# Designing a helical minibinder for a DUF1801 protein

The target is a DUF1801 domain-containing protein from a Flavobacteriales bacterium, and the sequence used here may represent a single domain of it. The binding site is made of strands and loops, with aromatic side chains lying among charged residues and exposed backbone. A 74-residue minibinder meets this surface with two helices and the loop between them. All structures and outcomes here are computed, with no measurement of affinity behind them.

Target sequence: MVINNKSSVNRISKKIAFEFVLEALISLDPIVKPMFGCHAIYVEEKIIFMLRNRESEPYDNGVWLATSPQYHTSLERELPSMRSIKLFGGGKTKWQNIPMEADDFEESVFKACEMVLNRDI

Starting binder: MTEEQKEMIRRLLKYYVDYLVEDPDPNMTLAEKHAEMRAFSREILKELGYSEEEIDEMMEVLDRLMDEAEAALQ

Backbone model:
């Protein structure tokens, strides 16, 4: 039986943060791509989420939503913990974060997944 | 470049430096990491409403700073 660990050159791939998102979206056949130690989620070749859980800038850890401007008002109402990305200087982009530190993180992420399934995002 | 543009470059550079220090994707080459950061940065700048000419100018500066950061961390 082999017990030896591999050298640092053959490091183990990082686990996907917030993996339950993939199960929630499974009916849409999402594609996952690594991106800067995060994972980008695509549906029908359109990026919809970024899953971020890094040691640096933990304020920006969470599930980033690729929002459409027409849905911003409803998203703010349905996802009260959603906030701008500090990395972008608080500038308005389509990217909005459901922060990992939010008390309602998992509930909010499931709500965002439901909105994707209903095409409301 | 405006002060707003310079500040955005600093934020993108900090994001890249933090990524290199954490090294969460050790199997990627430095050239691959640089290319991904360039593509990511261009997309963010486009979303923020910069013109292609502005993005090209900003990316020229960011590329240089990223090269310097790579050398300093090696």
């Amino acid at each position: 039986m082999v017990i030896n660990n591999k050298s640092s050159v053959n490091r183990i791939s990082k686990k996907i943060a917030f993996e339950f998102v993939l199960e929630a979206l499974i009916s849409l056949d999402p594609i996952v791509k690594p991106m800067f130690g995060c994972h980008a989620i695509y549906v029908e070749e359109k990026i919809i989420f970024m899953l971020r859980n890094r040691e640096s800038e933990p304020y920006d850890n969470g599930v980033w939503l690729a929002t459409s401007p027409q849905y911003h008002t409803s998203l703010e109402r349905e996802l009260p913990s959603m906030r701008s990305i500090k990395l972008f200087g608080g500038g308005k982009t389509k990217w909005q974060n459901i922060p990992m530190e939010a008390d309602d993180f998992e509930e909010s992420v499931f709500k965002a997944c439901e909105m994707v399934l209903n095409r409301d995002i | 470049m405006t002060e707003e543009q310079k500040e955005m470059i600093r934020r993108l550079l900090k994001y890249y430096v933090d990524y290199l220090v954490e090294d969460p994707d050790p199997n990627m080459t430095l050239a691959e990491k640089h290319a991904e950061m360039r593509a990511f940065s261009r997309e963010i700048l486009k979303e923020l409403g910069y013109s292609e000419e502005e993005i090209d100018e900003m990316m020229e500066v960011l590329d240089r700073l990223m090269d310097e950061a790579e050398a300093a961390l090696q």

Each design makes one substitution in the template, meaning the best binder found up to that point, and is compared with it.

## The end of helix 1

The first design makes the substitution E22T. The binder's E22 forms a salt bridge with target R54 and hydrogen-bonds to S56 and the backbone of E55 and S56, although it also lies near the negative charge of E55. Predicted affinity decreases. The model cannot place this binder reliably, so its contacts are unknown, but threonine plausibly lacks the reach and charge to replace glutamate.

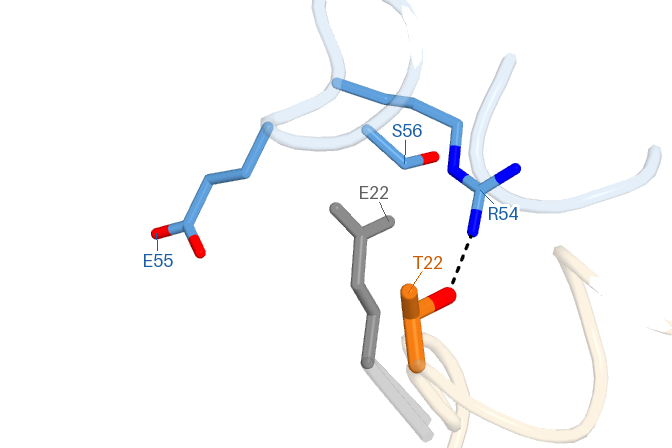
E22T is shown with target R54, E55 and S56; in the close-ups, the old side chain is gray, the new one orange and the target's residues blue. Here and below, any dashes link polar atoms that lie close in one sampled model; the text counts only contacts that most of the models share.

E22Q replaces the same glutamate, with its salt bridge and hydrogen bonds, by a neutral amide of similar length. This design scores below the template. Q22 hydrogen-bonds to R54, but the salt bridge and the bonds to E55 and S56 are gone. Together, the two variants suggest that this position needs the carboxylate itself.

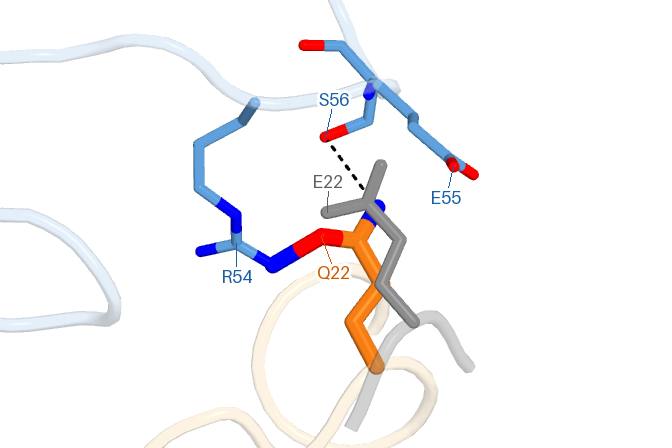
E22Q is shown with target R54, E55 and S56.

## The face of helix 2

E47I puts a branched hydrocarbon in place of a glutamate that rests against target T93 and K94 and pairs with the lysine's charge. The result is a decrease in predicted affinity. The new isoleucine touches K94 and W95, and contacts shift elsewhere, with binder R11 losing its hydrogen bond to the target's K86 backbone. The new packing apparently does not repay the lost polar interactions.

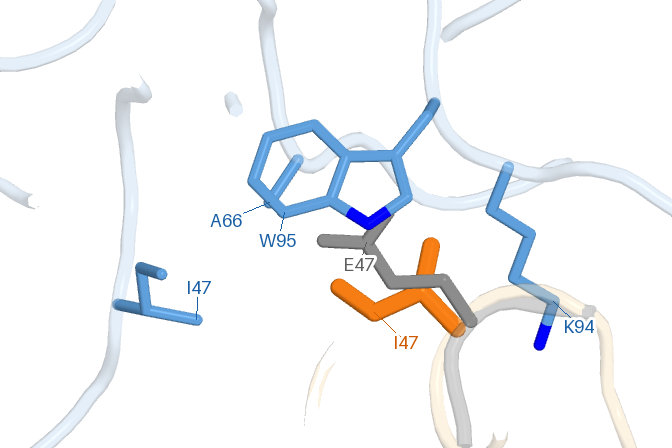
E47I is shown, with the old binder laid onto the new pose, beside the target's own I47, A66, K94 and W95.

F40A removes a binder ring that lies against target F36 and F88. Predicted affinity is essentially unchanged, and the substitution is not kept. A40 still touches F36 but no longer reaches F88, which suggests that the ring contributes less than its size implies.

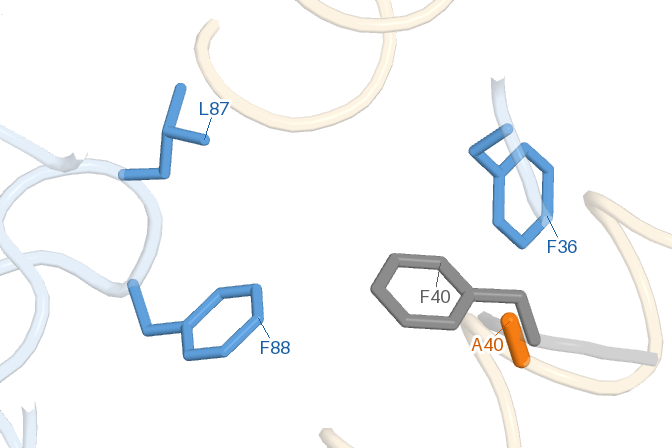
F40A is shown with target F36, L87 and F88.

F40V exchanges that same ring, between F36 and F88, for a medium-sized aliphatic group. The design scores level with the template, which stays as it is. Valine contacts only F36, and the salt bridge from binder E47 to target K94 disappears. Position 40 seems tolerant of smaller nonpolar residues, and that salt bridge alone may not explain the E47I result.

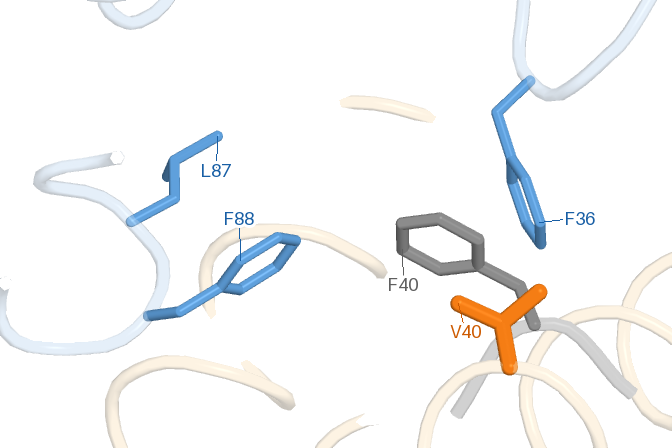
F40V is shown with target F36, L87 and F88.

## Helix 1 and the connecting loop

D18N neutralizes a binder aspartate that sits against target S56, close to the like charge of E57. Predicted affinity decreases. N18 only grazes R54, S56 and E57, while a few new contacts form elsewhere. Looser packing on S56 may outweigh any relief of repulsion, though the contacts do not settle the cause.

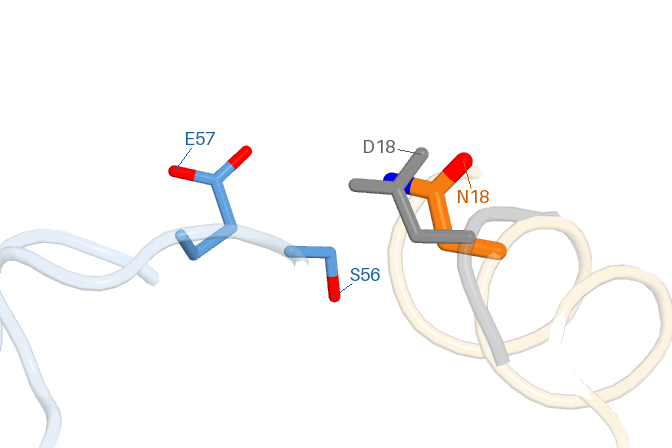
D18N is shown with target S56 and E57.

M28K changes a methionine in the binder's loop that has no lasting contact with the target. Predicted affinity increases, and this design becomes the template. K28 donates a hydrogen bond to the backbone of target P34. A long, flexible side chain ending in an amine is well suited to reaching an exposed carbonyl, which probably accounts for the gain.

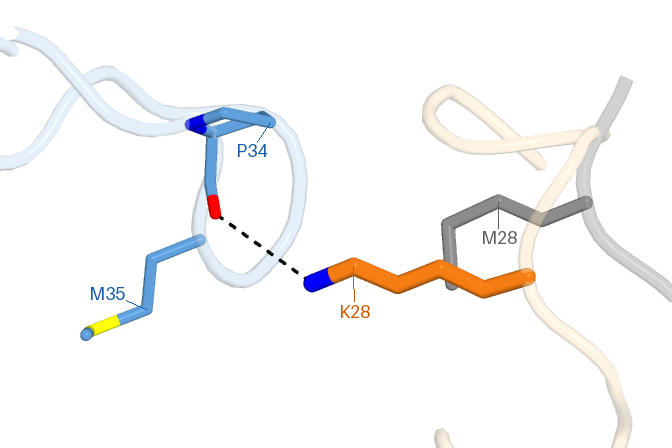
M28K is shown with target P34 and M35.

Y15F removes the hydroxyl from a helix 1 tyrosine that packs against target F36 and L87. The design scores above the template and replaces it, so K28 and F15 both go forward. F15 keeps the same partners, while binder L12 now meets F88, Y19 meets G37 and F40 meets W95. A wholly nonpolar ring likely settles into this hydrophobic patch more easily, drawing other side chains closer.

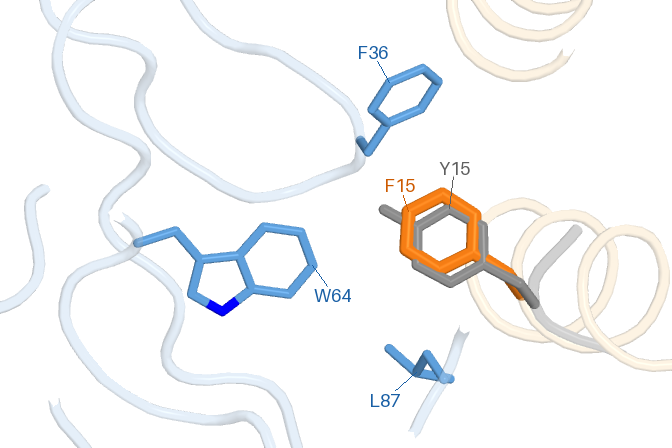
Y15F is shown with target F36, W64 and L87.

R11Y replaces a binder arginine that hydrogen-bonds to the backbone of target K86 and lies against G89. Predicted affinity holds steady, and the template retains arginine. Y11 packs on L87 and G89 without the hydrogen bond, and the contact from binder L12 to F88 and the salt bridge from binder K14 to E57 both lapse. A broad ring lying along the target's loop may compensate for these losses.

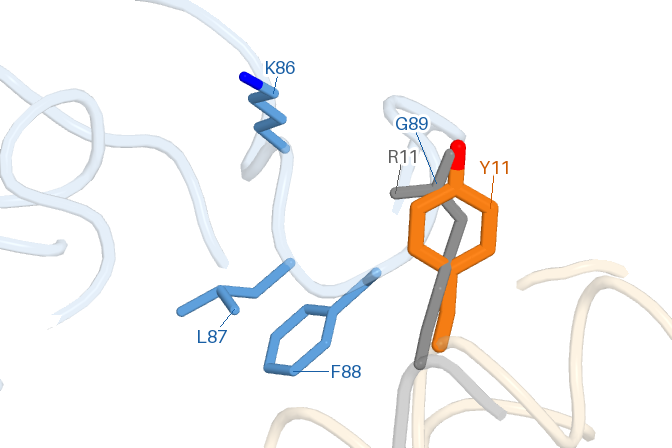
R11Y is shown with target K86, L87, F88 and G89.

F15L substitutes an aliphatic side chain for the ring that contacts target F36 and L87. This design scores below the template. L15 touches L87 but misses F36, and binder L12 loses F88. Set beside the tyrosine result, this suggests that position 15 favors both the reach of an aromatic ring and a nonpolar tip.

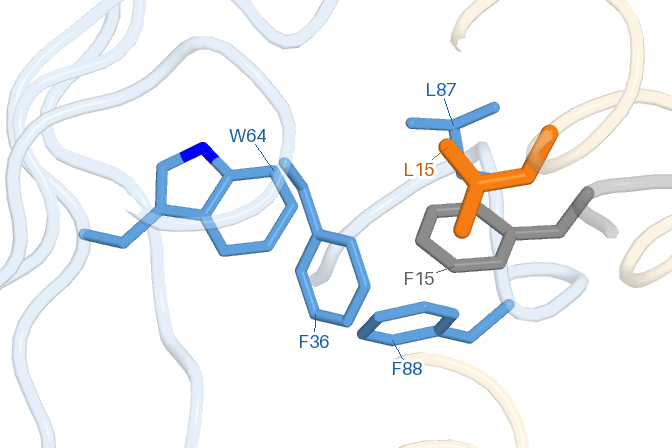
F15L is shown with target F36, W64, L87 and F88.

## Around target F88 and K94

E43W introduces tryptophan on helix 2, where the template's glutamate forms a salt bridge with target K94. Predicted affinity decreases sharply. W43 packs against W95, but the salt bridge is gone, and binder Y19, K28 and E36 lose their packing on G37, P34 and F36, respectively. Such widespread losses suggest that the bulky ring shifts the binder away from the P34–G37 segment.

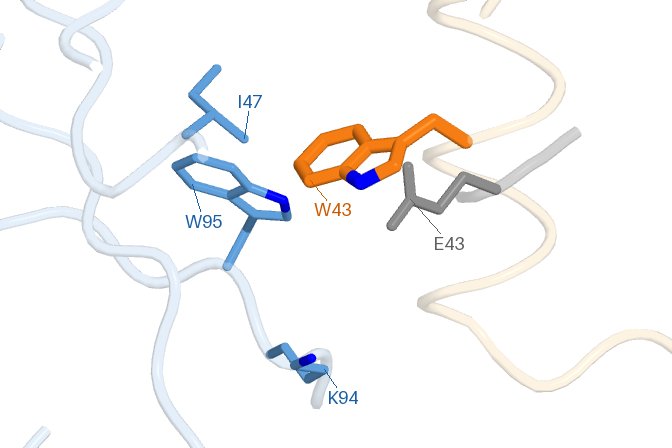
E43W is shown with target I47, K94 and W95.

L12Y enlarges a helix 1 leucine that touches target F88. The design scores below the template. Y12 still touches F88 and finds no new partner, so the contacts offer no clear explanation. The larger, more polar side chain may simply fit less comfortably.

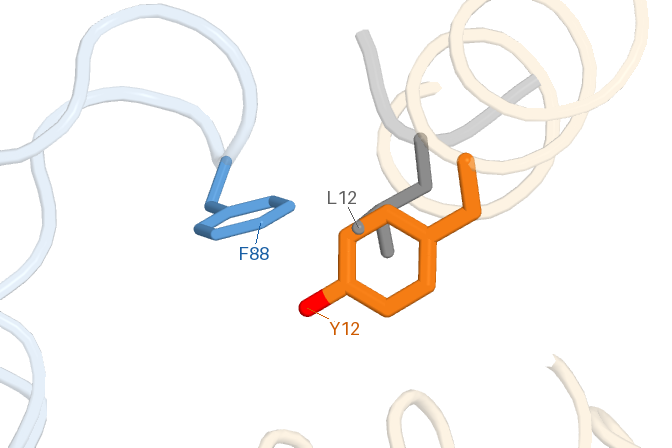
L12Y is shown with target F88.

## The binder's loop and the target's K86–T93 loop

D23G removes the side chain from an aspartate at the start of the binder's loop, which makes no consistent contact with the target. Predicted affinity increases, and G23 joins K28 and F15 in the template. Glycine itself only brushes G37 and R54, and binder P24 leaves G37. However, binder Y19 gains a backbone hydrogen bond to R54, and E22 packs against E55 and bonds to its backbone. The benefit therefore seems indirect, arising from a better seating of the end of helix 1.

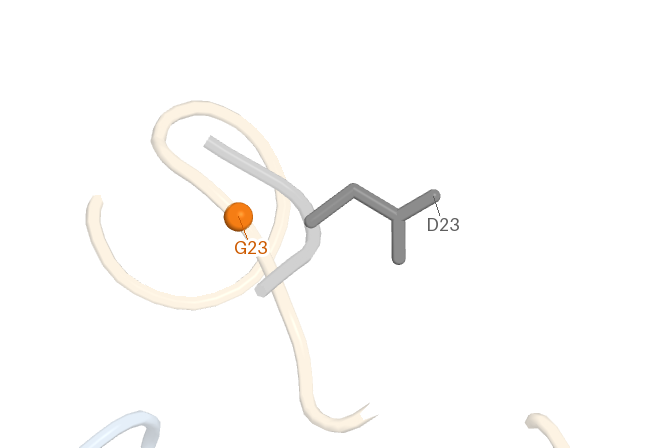
D23G is shown, with no target residue near enough to be drawn.

R11A truncates the arginine that reaches the target's K86 backbone and G89. The design scores below the template. A11 makes only glancing contact with L87, binder F15 loses F88, and the hydrogen bonds from Y19 to R54 and from E22 to E55 disappear. Unlike tyrosine, alanine presumably offers too little surface to make up for the arginine.

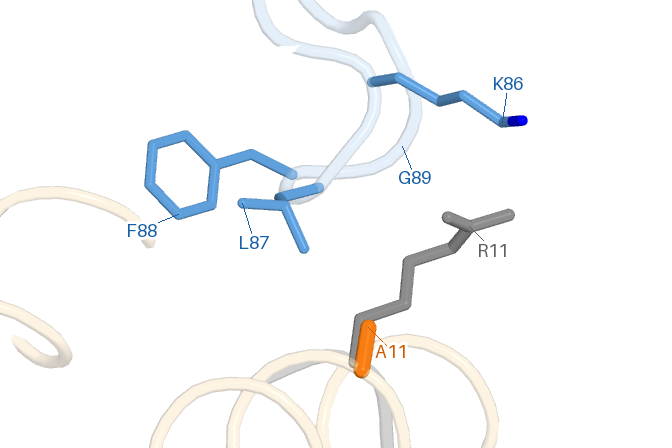
R11A is shown with target K86, L87, F88 and G89.

L48F places a ring at the end of helix 2, where leucine rests on target G91 and T93. Predicted affinity decreases. F48 keeps both partners and adds F88, but across the interface binder Y19 loses its hydrogen bond to R54 and E22 pulls away from E55. The extra bulk may tilt the binder, buying a local contact at the expense of distant ones.

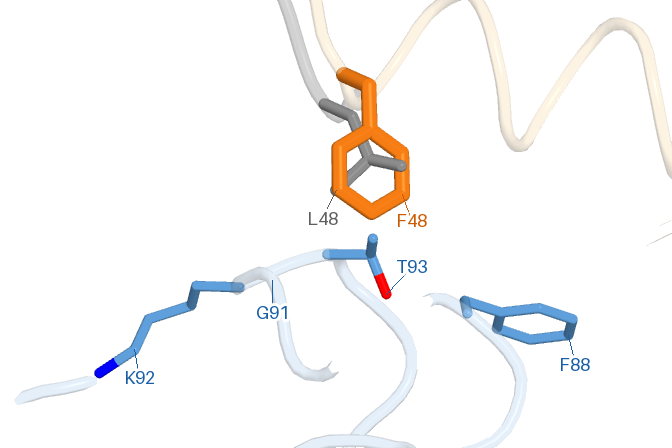
L48F is shown with target F88, G91, K92 and T93.

D25E lengthens a binder loop residue that packs on target P34 and M35 and hydrogen-bonds to the backbone of M35, F36 and G37. There is no appreciable change in predicted affinity, so aspartate stays. E25 keeps P34 and the bonds to M35 and G37, although the bond to F36 and the one from binder Y19 to R54 are lost. Either carboxylate appears able to engage this run of backbone amides.

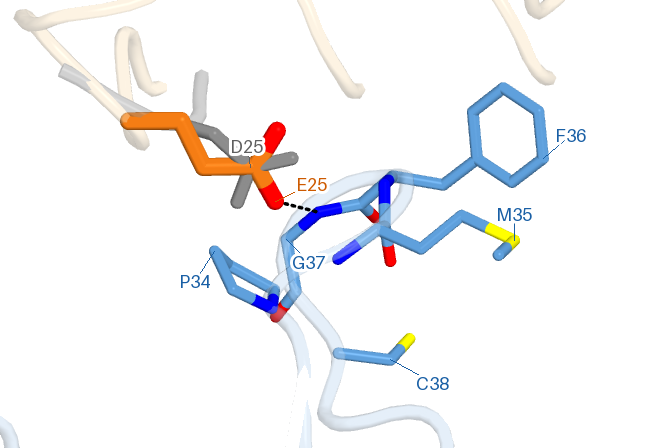
D25E is shown with target P34, M35, F36, G37 and C38.

R11E reverses the charge of the binder residue that contacts the target's K86 backbone and G89. This design scores far below the template. E11 touches only L87. Binder D18 gains a salt bridge to R52 and F15 meets W64, but Y19 and E22 lose contacts with R54 and S56. Glutamate cannot donate a hydrogen bond to a carbonyl and lacks tyrosine's broad face, and its charge may help push helix 1 out of position.

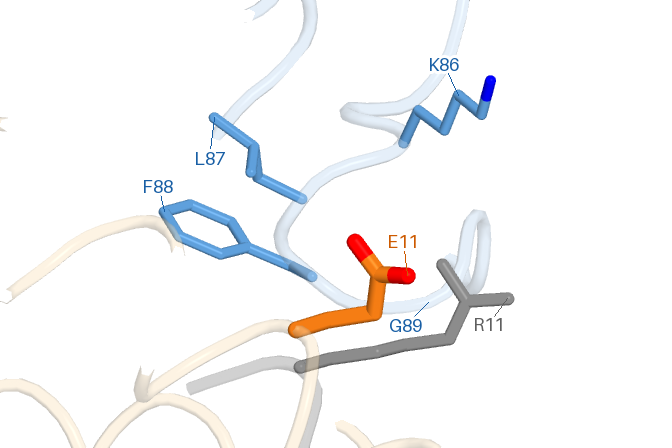
R11E is shown with target K86, L87, F88 and G89.

G23E restores an acidic side chain where the template's glycine lightly touches target G37 and R54. The design scores about even with the template and is not adopted. E23 barely reaches R54, and binder D25 loses its bonds to F36 and G37. Since glutamate is tolerated, the earlier gain probably reflects the removal of aspartate in particular, more than a need for glycine or for less negative charge.

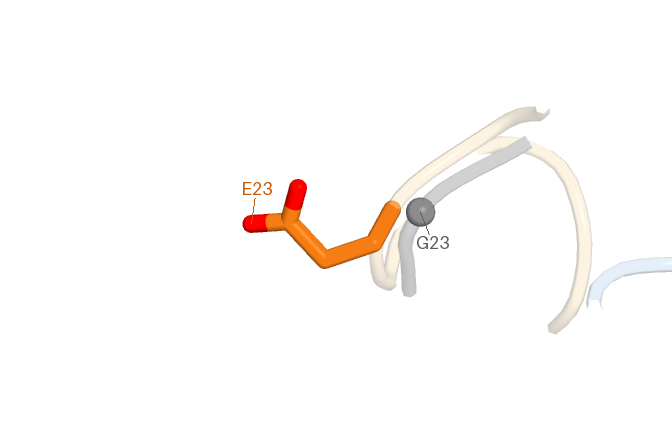
G23E is shown, with no target residue near enough to be drawn.

R11I sets a branched, nonpolar residue in place of the arginine spanning target K86 and G89. Predicted affinity decreases. I11 packs on F88, while binder L12 loses its contact there. Hydrophobicity alone seems insufficient: arginine and tyrosine, the residues that fare best at this position, are the only ones tried that reach G89.

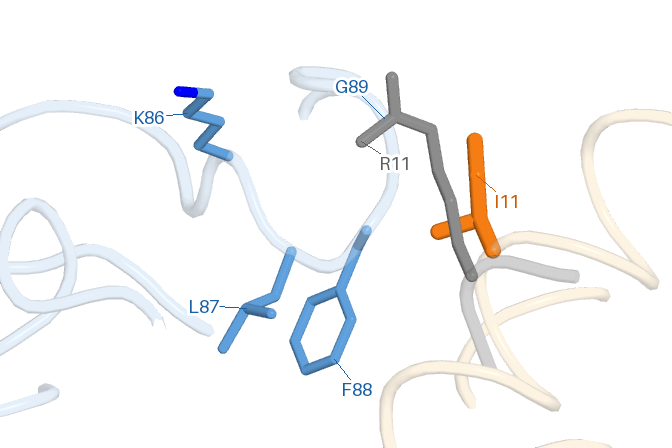
R11I is shown with target K86, L87, F88 and G89.

## What the target wants from a binder

The best design combines M28K, Y15F and D23G. It scores far above the starting binder, and its interface is predicted with confidence.

Final binder: MTEEQKEMIRRLLKFYVDYLVEGPDPNKTLAEKHAEMRAFSREILKELGYSEEEIDEMMEVLDRLMDEAEAALQ

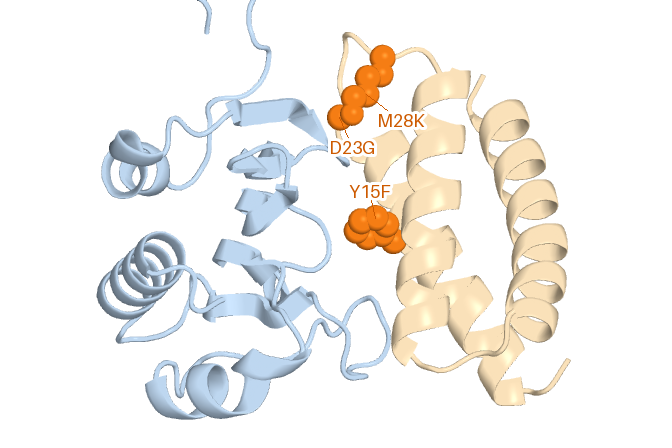
The final complex is shown with the target in pale blue, the binder in pale orange and the side chains that differ from the start as orange spheres.

The predictions favor a nonpolar center built around target F36, L87 and F88. Binder position 15 does best with phenylalanine, ahead of tyrosine or leucine. Leucine is preferred to the aromatic residues tried at positions 12 and 48, whereas position 40 accepts alanine or valine in place of its ring.

Around this center, the predictions favor polar side chains, many of them directed at target backbone. Binder E22 engages R54, E55 and S56, an acid at position 25 meets the M35–G37 amides, and K28 reaches P34. Position 11 needs arginine or tyrosine to extend along the loop to G89. Aspartate is preferred to asparagine at position 18, and glycine or glutamate to aspartate at position 23.

The changes predicted to be most damaging are glutamate at position 11 and tryptophan at position 43. It also appears best to avoid neutralizing E22 or replacing E47, beside target K94, with a hydrophobic residue. On this surface, a new nonpolar contact often comes with losses elsewhere, so each substitution has to be judged across the whole interface.